User: The target is a CopC domain-containing protein from Caulobacterales, and the site lies mostly on its beta strands. The binder is an antibody Fv.

Target: MPIKIKTQRTGRAVLMSVGLLCASFAMAQAHTMERAVSIASNAVLQTAPETFTVSYVHPARFGSVQLRTATGETVPIRYQPPANATTTFTIPLPKLAPDSYRLTWRVIAEDGHVMTGNVTFTIARR

Starting design: VH: EVQLVESGGGLVQPGGSLRLSCATSGYISDDYAMHWMRQAPGKGLEWVAGIDLELDVKSYADSVKGRFTISVDKSKNTLYLQMNSLRAEDTAVYYCARFPVDGTFGSSLDSYVWGQGTLVTVSS VL: DIQMTQSPSSLSASVGDRVTITCRASQDINNFLNWYQQKPGKAPKLLIYYADSLFSGVPSRFSGSGSGTDYTLTISSLQPEDFATYYCQQDYSSRLTFGAGTKVEIK

A model of the two together, with the target as the first chain:
């Protein structure tokens, strides 16, 4: 007693996969802002982070960084940046009490202009 | 109150040179960048050049790069713009300005300061 | 360079009108956007910094809003002294750029 199995062909999936790959690559490039950060602005964190990381698409030299509390008090940061241009900067943070903070930084792009960044974040009590 | 006073503008022929000065009553400090802006008659504002004092970085608009040089003499509290190879399209009122390097600052009247401008006319 | 597209180029309004002016950046500028007022023969005056922060001494009828690429200046009730040209300007980059300006005229 022979068993017959019918199969359906889905040629459209192959074409959609190729098109999606091209679109995904283009979307990834379009979604790459000049930078990415390890703490999103307006984040509410349950524990104080030990570092802040910012990454750029192209190499840059580190300029400066400053951390302030909600009342404007400067919180010292001790950071030895890389001597050479790089794409990623991992900035050590001091031990932060529960508060709201603003972190501002500057980098020097390959063409010599300065770019400014900032994030705000809150470290929750308890 | 911090004040900025520009000088050195005037009438010059194409290909000529001028040096603009901007005297400041406040200290030139690392918390600020110094800028030159310009405004052609009846036109909008255009940034010309800037200097970040903390990072010692100079930047120029493409239209003036290679012809203009920005500099600071801290001992005289004075910003300069050396303008060479002047063209008719450089005709404008030139403003100096002192802005915070951190654009989230603006809580005091001294945070953003403009001079009153000096006229440069480049004409045959 | 970051291009700033400001609209409208001019508008006519009466005292007491609500006025809005828009500014679009060619890329995300992370709220690093300032608004200036300029009257003929005078240097520009800062109104708003960091997109929505009111500069010291500026009347509360001025407000800023927006994020990313799209920003708005609002004058809630236009006063006689508000007839001027308004500019947006980004300071995300040390290569500053301005919008083309919006002239606010009496109707």
């Amino acid at each position: 007693m022979p068993i017959k199995i019918k199969t359906q062909r889905t040629g459209r999936a192959v074409l959609m996969s190729v098109g999606l790959l091209c679109a995904s690559f283009a979307m990834a490039q379009a979604h790459t802002m000049e930078r990415a950060v390890s703490i999103a602005s307006n984040a509410v964190l349950q524990t104080a982070p030990e570092t802040f990381t910012v990454s750029y698409v192209h190499p840059a030299r580190f300029g400066s960084v400053q951390l302030r509390t909600a009342t404007g008090e400067t919180v010292p940061i001790r950071y030895q940046p890389p001597a050479n241009a790089t794409t990623t900067f991992t900035i050590p943070l001091p031990k932060l009490a529960p508060d709201s903070y603003r972190l501002t930084w500057r980098v020097i792009a390959e063409d010599g202009h300065v770019m400014t960044g900032n994030v705000t974040f809150t470290i929750a009590r308890r | 109150e911090v004040q900025l006073v520009e000088s050195g503008g005037g009438l010059v022929q194409p290909g000529g040179s001028l040096r603009l000065s901007c005297a400041t009553s406040g200290y030139i400090s690392d918390d600020y960048a110094m800028h030159w802006m310009r405004q052609a008659p009846g036109k909008g504002l255009e940034w010309v050049a800037g200097i970040d004092l903390e990072l010692d970085v100079k930047s120029y608009a493409d239209s003036v790069k290679g012809r203009f040089t920005i500099s600071v003499d801290k001992s005289k509290n004075t910003l300069y713009l050396q303008m060479n190879s002047l063209r008719a399209e450089d005709t404008a009122v030139y403003y100096c300005a002192r802005f915070p390097v951190d654009g989230t600052f603006g809580s005091s009247l001294d945070s953003y300061v403009w001079g009153q401008g000096t006229l440069v006319t480049v004409s045959s | 360079d970051i291009q700033m597209t400001q609209s409208p180029s001019s508008l006519s309004a009466s005292v007491g009108d609500r006025v809005t002016i828009t500014c679009r950046a060619s890329q995300d500028i992370n709220n690093f956007l300032n608004w200036y007022q300029q009257k003929p023969g005078k240097a520009p005056k800062l109104l708003i910094y960091y997109a929505d922060s009111l500069f010291s001494g500026v009347p509360s009828r001025f407000s800023g809003s927006g994020s990313g690429t799209d920003y708005t200046l609002t004058i809630s009730s236009l006063q006689p002294e508000d007839f001027a040209t308004y500019y947006c300007q980004q300071d995300y980059s040390s290569r500053l750029t301005f919008g083309a300006g919006t002239k606010v005229e009496i109707k």

Reply: Every structure and binding change here is computed, not measured in a lab. H: and L: mark the binder's heavy and light chains, target residues have no prefix, and numbering is sequential along each chain.

User: The first candidate pairs H:Ser59→Ala with L:Phe32→Gly. The serine has no steady contact, while the phenylalanine rests on Thr116, Gly117 and Asn118. Does this reduce affinity?

Reply: Yes, predicted affinity decreases, so the start remains the current lead. Neither new residue engages the target, and L:Tyr50 loses its hydrogen bond to Asn118. Uncovering that strand is a plausible cause, though the swaps aren't separated.

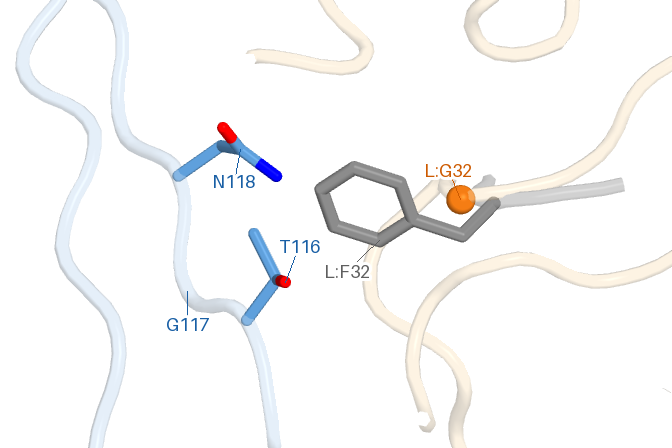
L:Phe32→Gly beside Thr116, Gly117 and Asn118, with the old side chain gray, the new orange and target residues blue. These views use one predicted model apiece and draw its polar contacts as dashes; the discussion ignores those that don't recur across predictions.

User: H:Val57 leans on Val114, and L:Asp28 has no regular partner. What should H:Val57→Ala with L:Asp28→Tyr do?

Reply: Little effect is expected, and neither is kept. The pose shifts, with the alanine only grazing Gly112 and Val114 and the tyrosine lying against Lys6. New packing may offset what is lost.

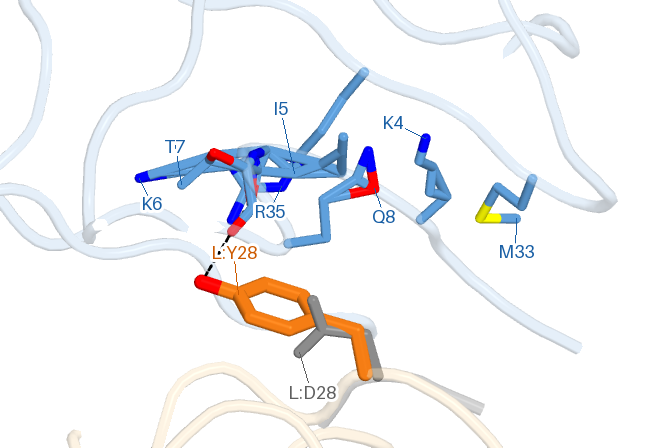
L:Asp28→Tyr near Lys6, Met33 and Arg35.

User: H:Ser108 makes no lasting contact, and L:Ser93 just brushes His113 and Val114. Does H:Ser108→Pro with L:Ser93→Asp strengthen the hold?

Reply: Yes, modelled binding strengthens, making this the current lead. The aspartate hydrogen-bonds to His113 and sits against it and Met115, while the proline stays off the target. A carboxylate suits histidine, but proline might also stiffen its loop, so neither gets sole credit.

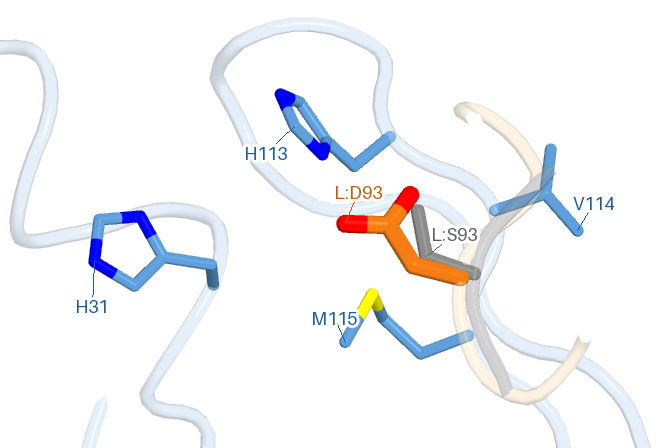
L:Ser93→Asp near His113, Val114 and Met115, with the old binder laid onto the new pose.

User: L:Tyr92 touches Met115 and Thr116, pairing backbones with the latter. Is L:Tyr92→Leu a gain, loss or wash?

Reply: A predicted wash, so tyrosine stays. Leucine keeps the Met115 contact and backbone hydrogen bond, which may matter more than the ring. The pose shifts, and L:Asn30 loses its bond to Arg35.

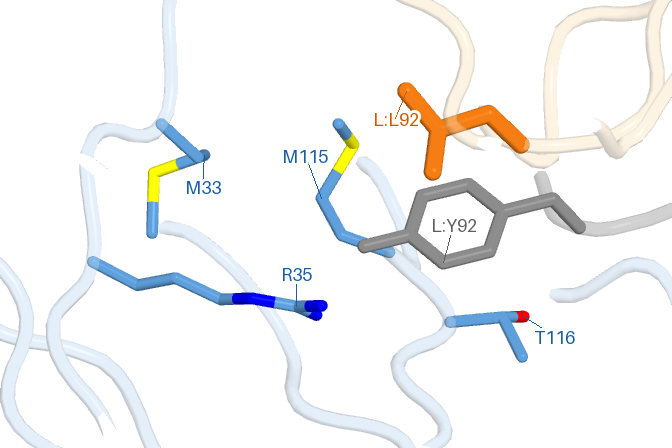
L:Tyr92→Leu beside Met115 and Thr116.

User: H:Asp31 has no steady partner, and H:Val101 lies against Arg106. Does H:Asp31→Glu with H:Val101→Asn loosen the hold?

Reply: No, the predicted hold is about the same, and neither carries forward. The glutamate finds no partner, while the asparagine keeps the packing and adds a hydrogen bond to Arg106. That bond may only repay the cost of shedding water.

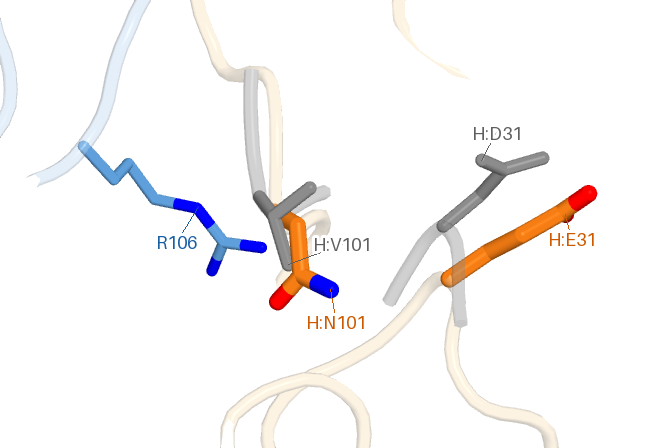
H:Val101→Asn and H:Asp31→Glu, shown with Arg106.

User: L:Asp93 bonds to His113 and touches Met115. Does L:Asp93→Gly reduce affinity?

Reply: Yes, predicted affinity falls sharply. Glycine merely skims Val114 and Thr116, and L:Tyr92 leaves Met115. New contacts elsewhere, with Gly72 and Asn118, don't compensate. The aspartate's contacts probably matter, though glycine may also slacken the loop.

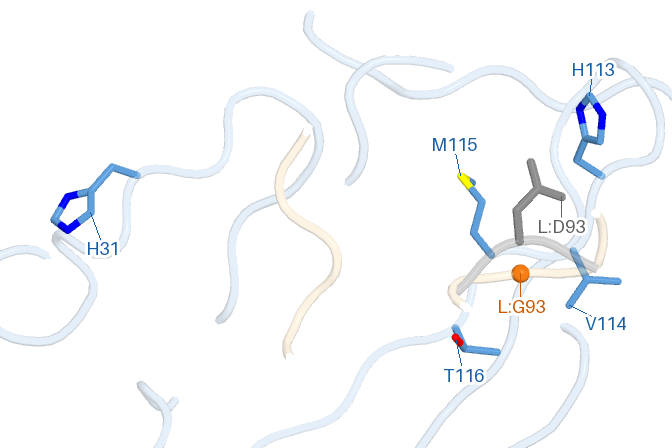
L:Asp93→Gly near His113, Val114, Met115 and Thr116.

User: L:Arg95 rests on His113. What is the expected effect of L:Arg95→Tyr?

Reply: It is expected to enhance binding, and this candidate becomes the current lead. Tyrosine touches the same histidine, so the contacts alone don't explain it. An aromatic ring may fit the imidazole better than a flexible, charged chain.

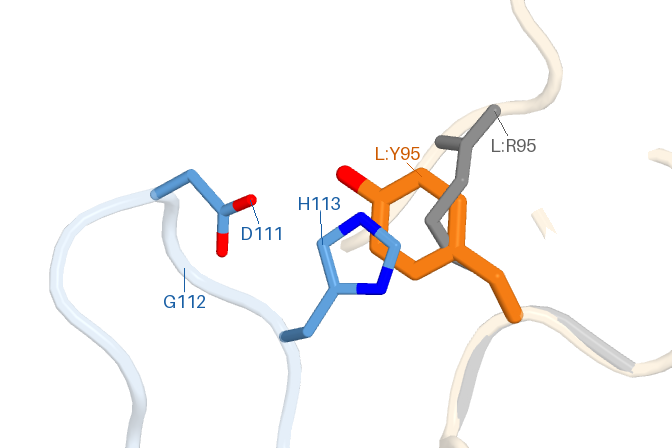
L:Arg95→Tyr beside Asp111, Gly112 and His113.

User: H:Leu109 has no stable target contact. Does H:Leu109→Trp strengthen binding?

Reply: No, computed binding stays roughly where it was, and leucine remains. The extra bulk finds nothing to grip, and H:Asp102 loses its hydrogen bond to the target's Thr104 at no evident cost.

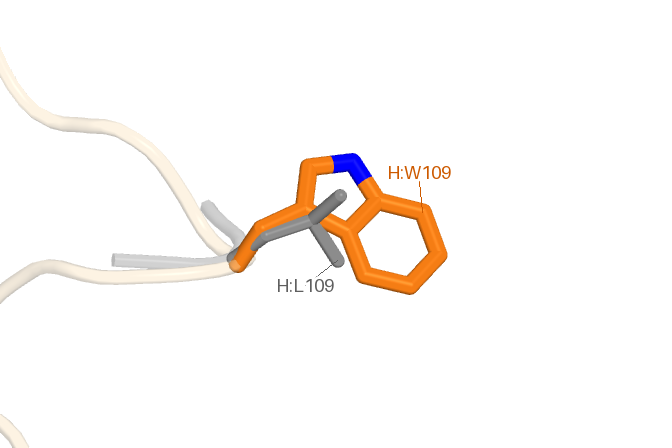
H:Leu109→Trp, with no target residue close enough to draw.

User: Take H:Asp31→Glu and H:Leu109→Trp together, both at positions without steady contacts. Gain, loss or wash?

Reply: A wash in the prediction, so neither is adopted. The same Thr104 bond goes, and both side chains still appear too remote to help.

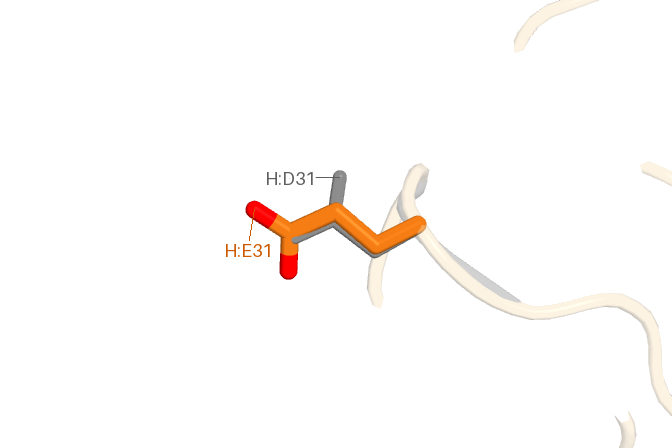
H:Asp31→Glu, with the old binder laid onto the new pose and no target residue near enough to draw.

User: H:Lys58 has no regular partner, while H:Phe105 lies against Arg68. Does H:Lys58→Ile with H:Phe105→Gly reduce the hold?

Reply: No, the modelled hold is essentially unaffected, and the current lead stands. Neither new residue engages the target, and the Thr104 bond goes again. The salt bridge from H:Asp102 may be enough to secure Arg68.

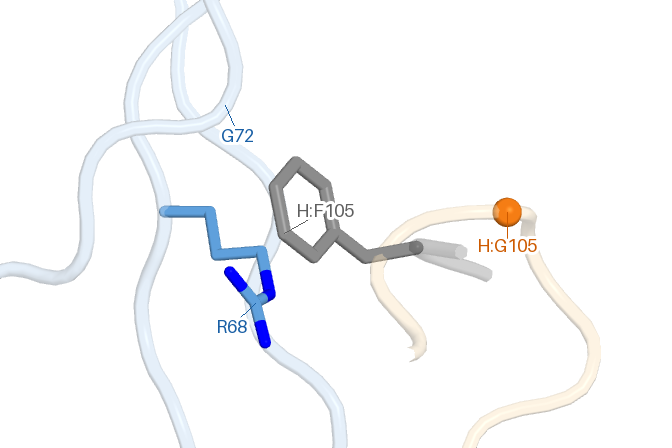
H:Phe105→Gly near Arg68 and Gly72.

User: L:Phe32 covers Thr116, Gly117 and Asn118. Does L:Phe32→Glu lower affinity?

Reply: No, predicted affinity seems steady, though the swap isn't kept. Glutamate hydrogen-bonds to Thr116 and Asn118, while H:Thr104 and H:Phe105 gain contacts with Arg102. Polar bonds can apparently stand in for ring packing, an option glycine lacks.

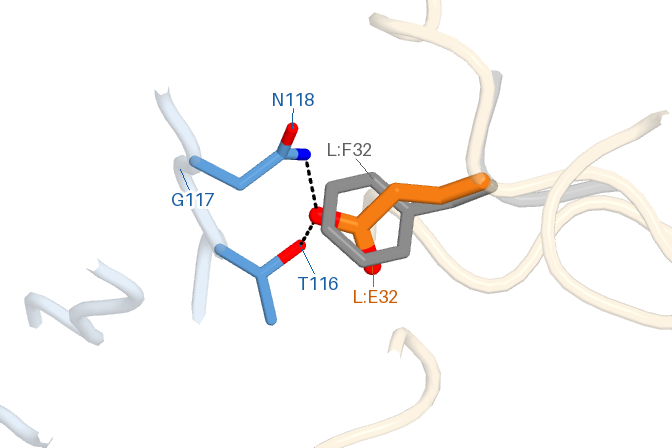
L:Phe32→Glu beside Thr116, Gly117 and Asn118.

User: H:Leu55 nestles among Gly63, Arg106, Ile108 and Val114. What should H:Leu55→Asp do?

Reply: It is expected to diminish binding greatly. No reliable pose emerges, so new contacts can't be described. The likely problem is putting a short, charged side chain on a largely hydrophobic patch.

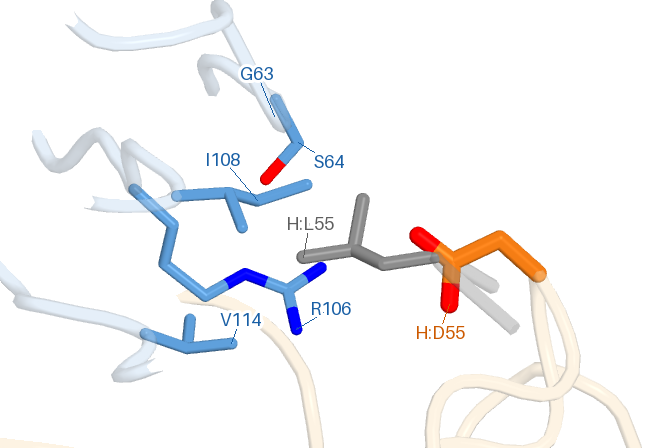
H:Leu55→Asp near Gly63, Arg106, Ile108 and Val114, with the variant laid onto the earlier design's pose.

User: H:Glu54 forms a salt bridge with Arg106. Does H:Glu54→Lys strengthen the hold?

Reply: No, predicted binding hardly moves, so glutamate stays. Lysine gives up the bridge and settles against Ser64. The charge reversal may be tolerated because H:Asp52 also pairs with Arg106.

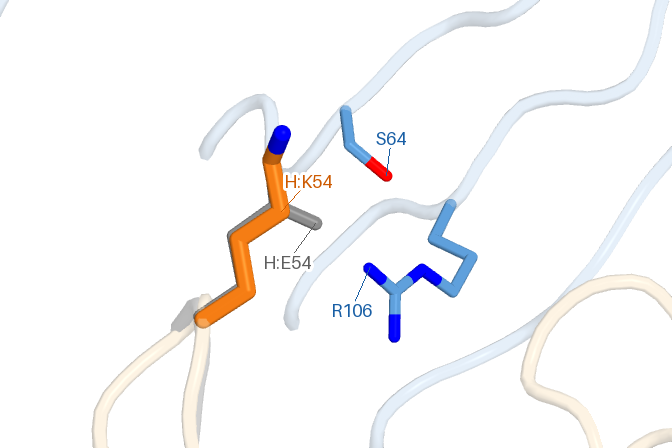
H:Glu54→Lys beside Ser64 and Arg106.

User: H:Leu55 occupies its patch around Ile108, and L:Tyr50 hydrogen-bonds to Arg102 and Asn118. Is H:Leu55→Met with L:Tyr50→Glu a gain, loss or wash?

Reply: A predicted loss. In a shifted pose, methionine keeps Gly63 and Arg106 but misses Ile108 and Val114. Glutamate forms a salt bridge with Arg102 but leaves Asn118. Either swap could be responsible, and new bonds elsewhere to Thr32 and Met33 don't make up the difference.

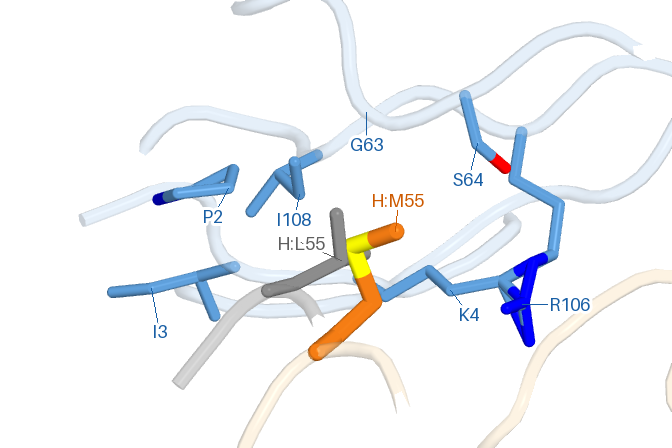
H:Leu55→Met near Gly63, Ser64, Arg106 and Ile108.

User: H:Phe105 touches Arg68, and L:Phe32 spans Thr116 to Asn118. Does combining H:Phe105→Gly and L:Phe32→Glu reduce the hold?

Reply: Yes, the computed hold is reduced, although each swap is tolerated in another candidate. Glycine makes no lasting contact, glutamate engages only Thr116, and H:Asp102 loses its bonds to Arg68 and Thr104. Each ring may help steady the interface when the other is absent.

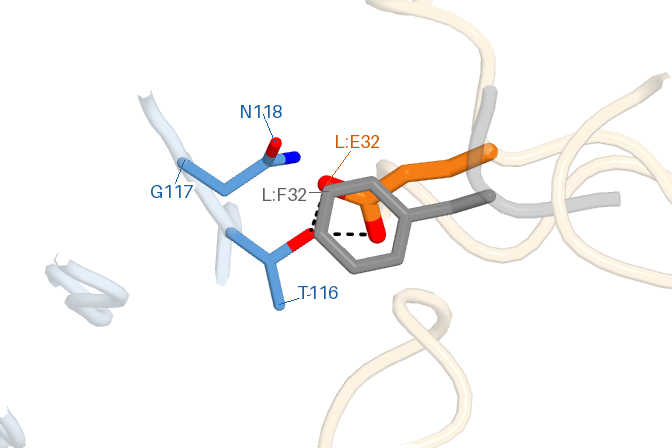
L:Phe32→Glu with Thr116, Gly117 and Asn118.

User: With H:Phe105 against Arg68 and L:Tyr95 against His113, does H:Phe105→Gly plus L:Tyr95→Arg reduce affinity?

Reply: Yes, predicted affinity drops. Arginine still touches His113, glycine has no partner, and the Thr104 bond disappears. The earlier single swap at L:95 points to losing tyrosine as the cause, though glycine may contribute.

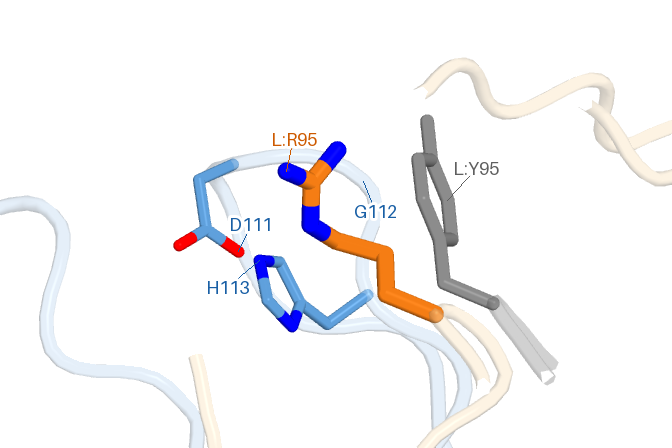
L:Tyr95→Arg beside Asp111, Gly112 and His113.

User: Which design comes out best overall?

Reply: The candidate carrying H:Ser108→Pro, L:Ser93→Asp and L:Arg95→Tyr. It is predicted to bind far better than the start, with a confidently modelled interface.

Final design: VH: EVQLVESGGGLVQPGGSLRLSCATSGYISDDYAMHWMRQAPGKGLEWVAGIDLELDVKSYADSVKGRFTISVDKSKNTLYLQMNSLRAEDTAVYYCARFPVDGTFGSPLDSYVWGQGTLVTVSS VL: DIQMTQSPSSLSASVGDRVTITCRASQDINNFLNWYQQKPGKAPKLLIYYADSLFSGVPSRFSGSGSGTDYTLTISSLQPEDFATYYCQQDYDSYLTFGAGTKVEIK

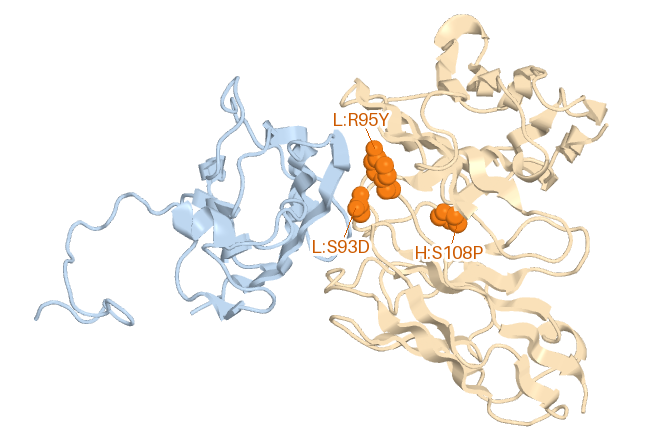
The final complex, with the target pale blue, the binder pale orange and side chains that differ from the start as orange spheres.

User: What does this target want from a binder?

Reply: The predictions favor aspartate at L:93 and tyrosine at L:95 around His113, and leucine at H:55 against Ile108 and Val114. L:Tyr92 and L:Ser94 pair with the strand backbone at Thr116 and Val114, while acidic H:Asp52 and H:Asp102 meet Arg106 and Arg68, though of these four only L:92 is varied. L:32 appears to need a side chain that reaches the strand, by packing or by hydrogen bonding. Proline at H:108 comes along, but its own contribution is unknown.

They argue against glycine at L:93, aspartate at H:55 and removing both the H:105 and L:32 rings. Glycine at L:32, methionine at H:55 and glutamate at L:50 are suspect, on evidence from paired swaps only. The swaps tried at H:31 and H:109, away from the interface, bring no predicted benefit.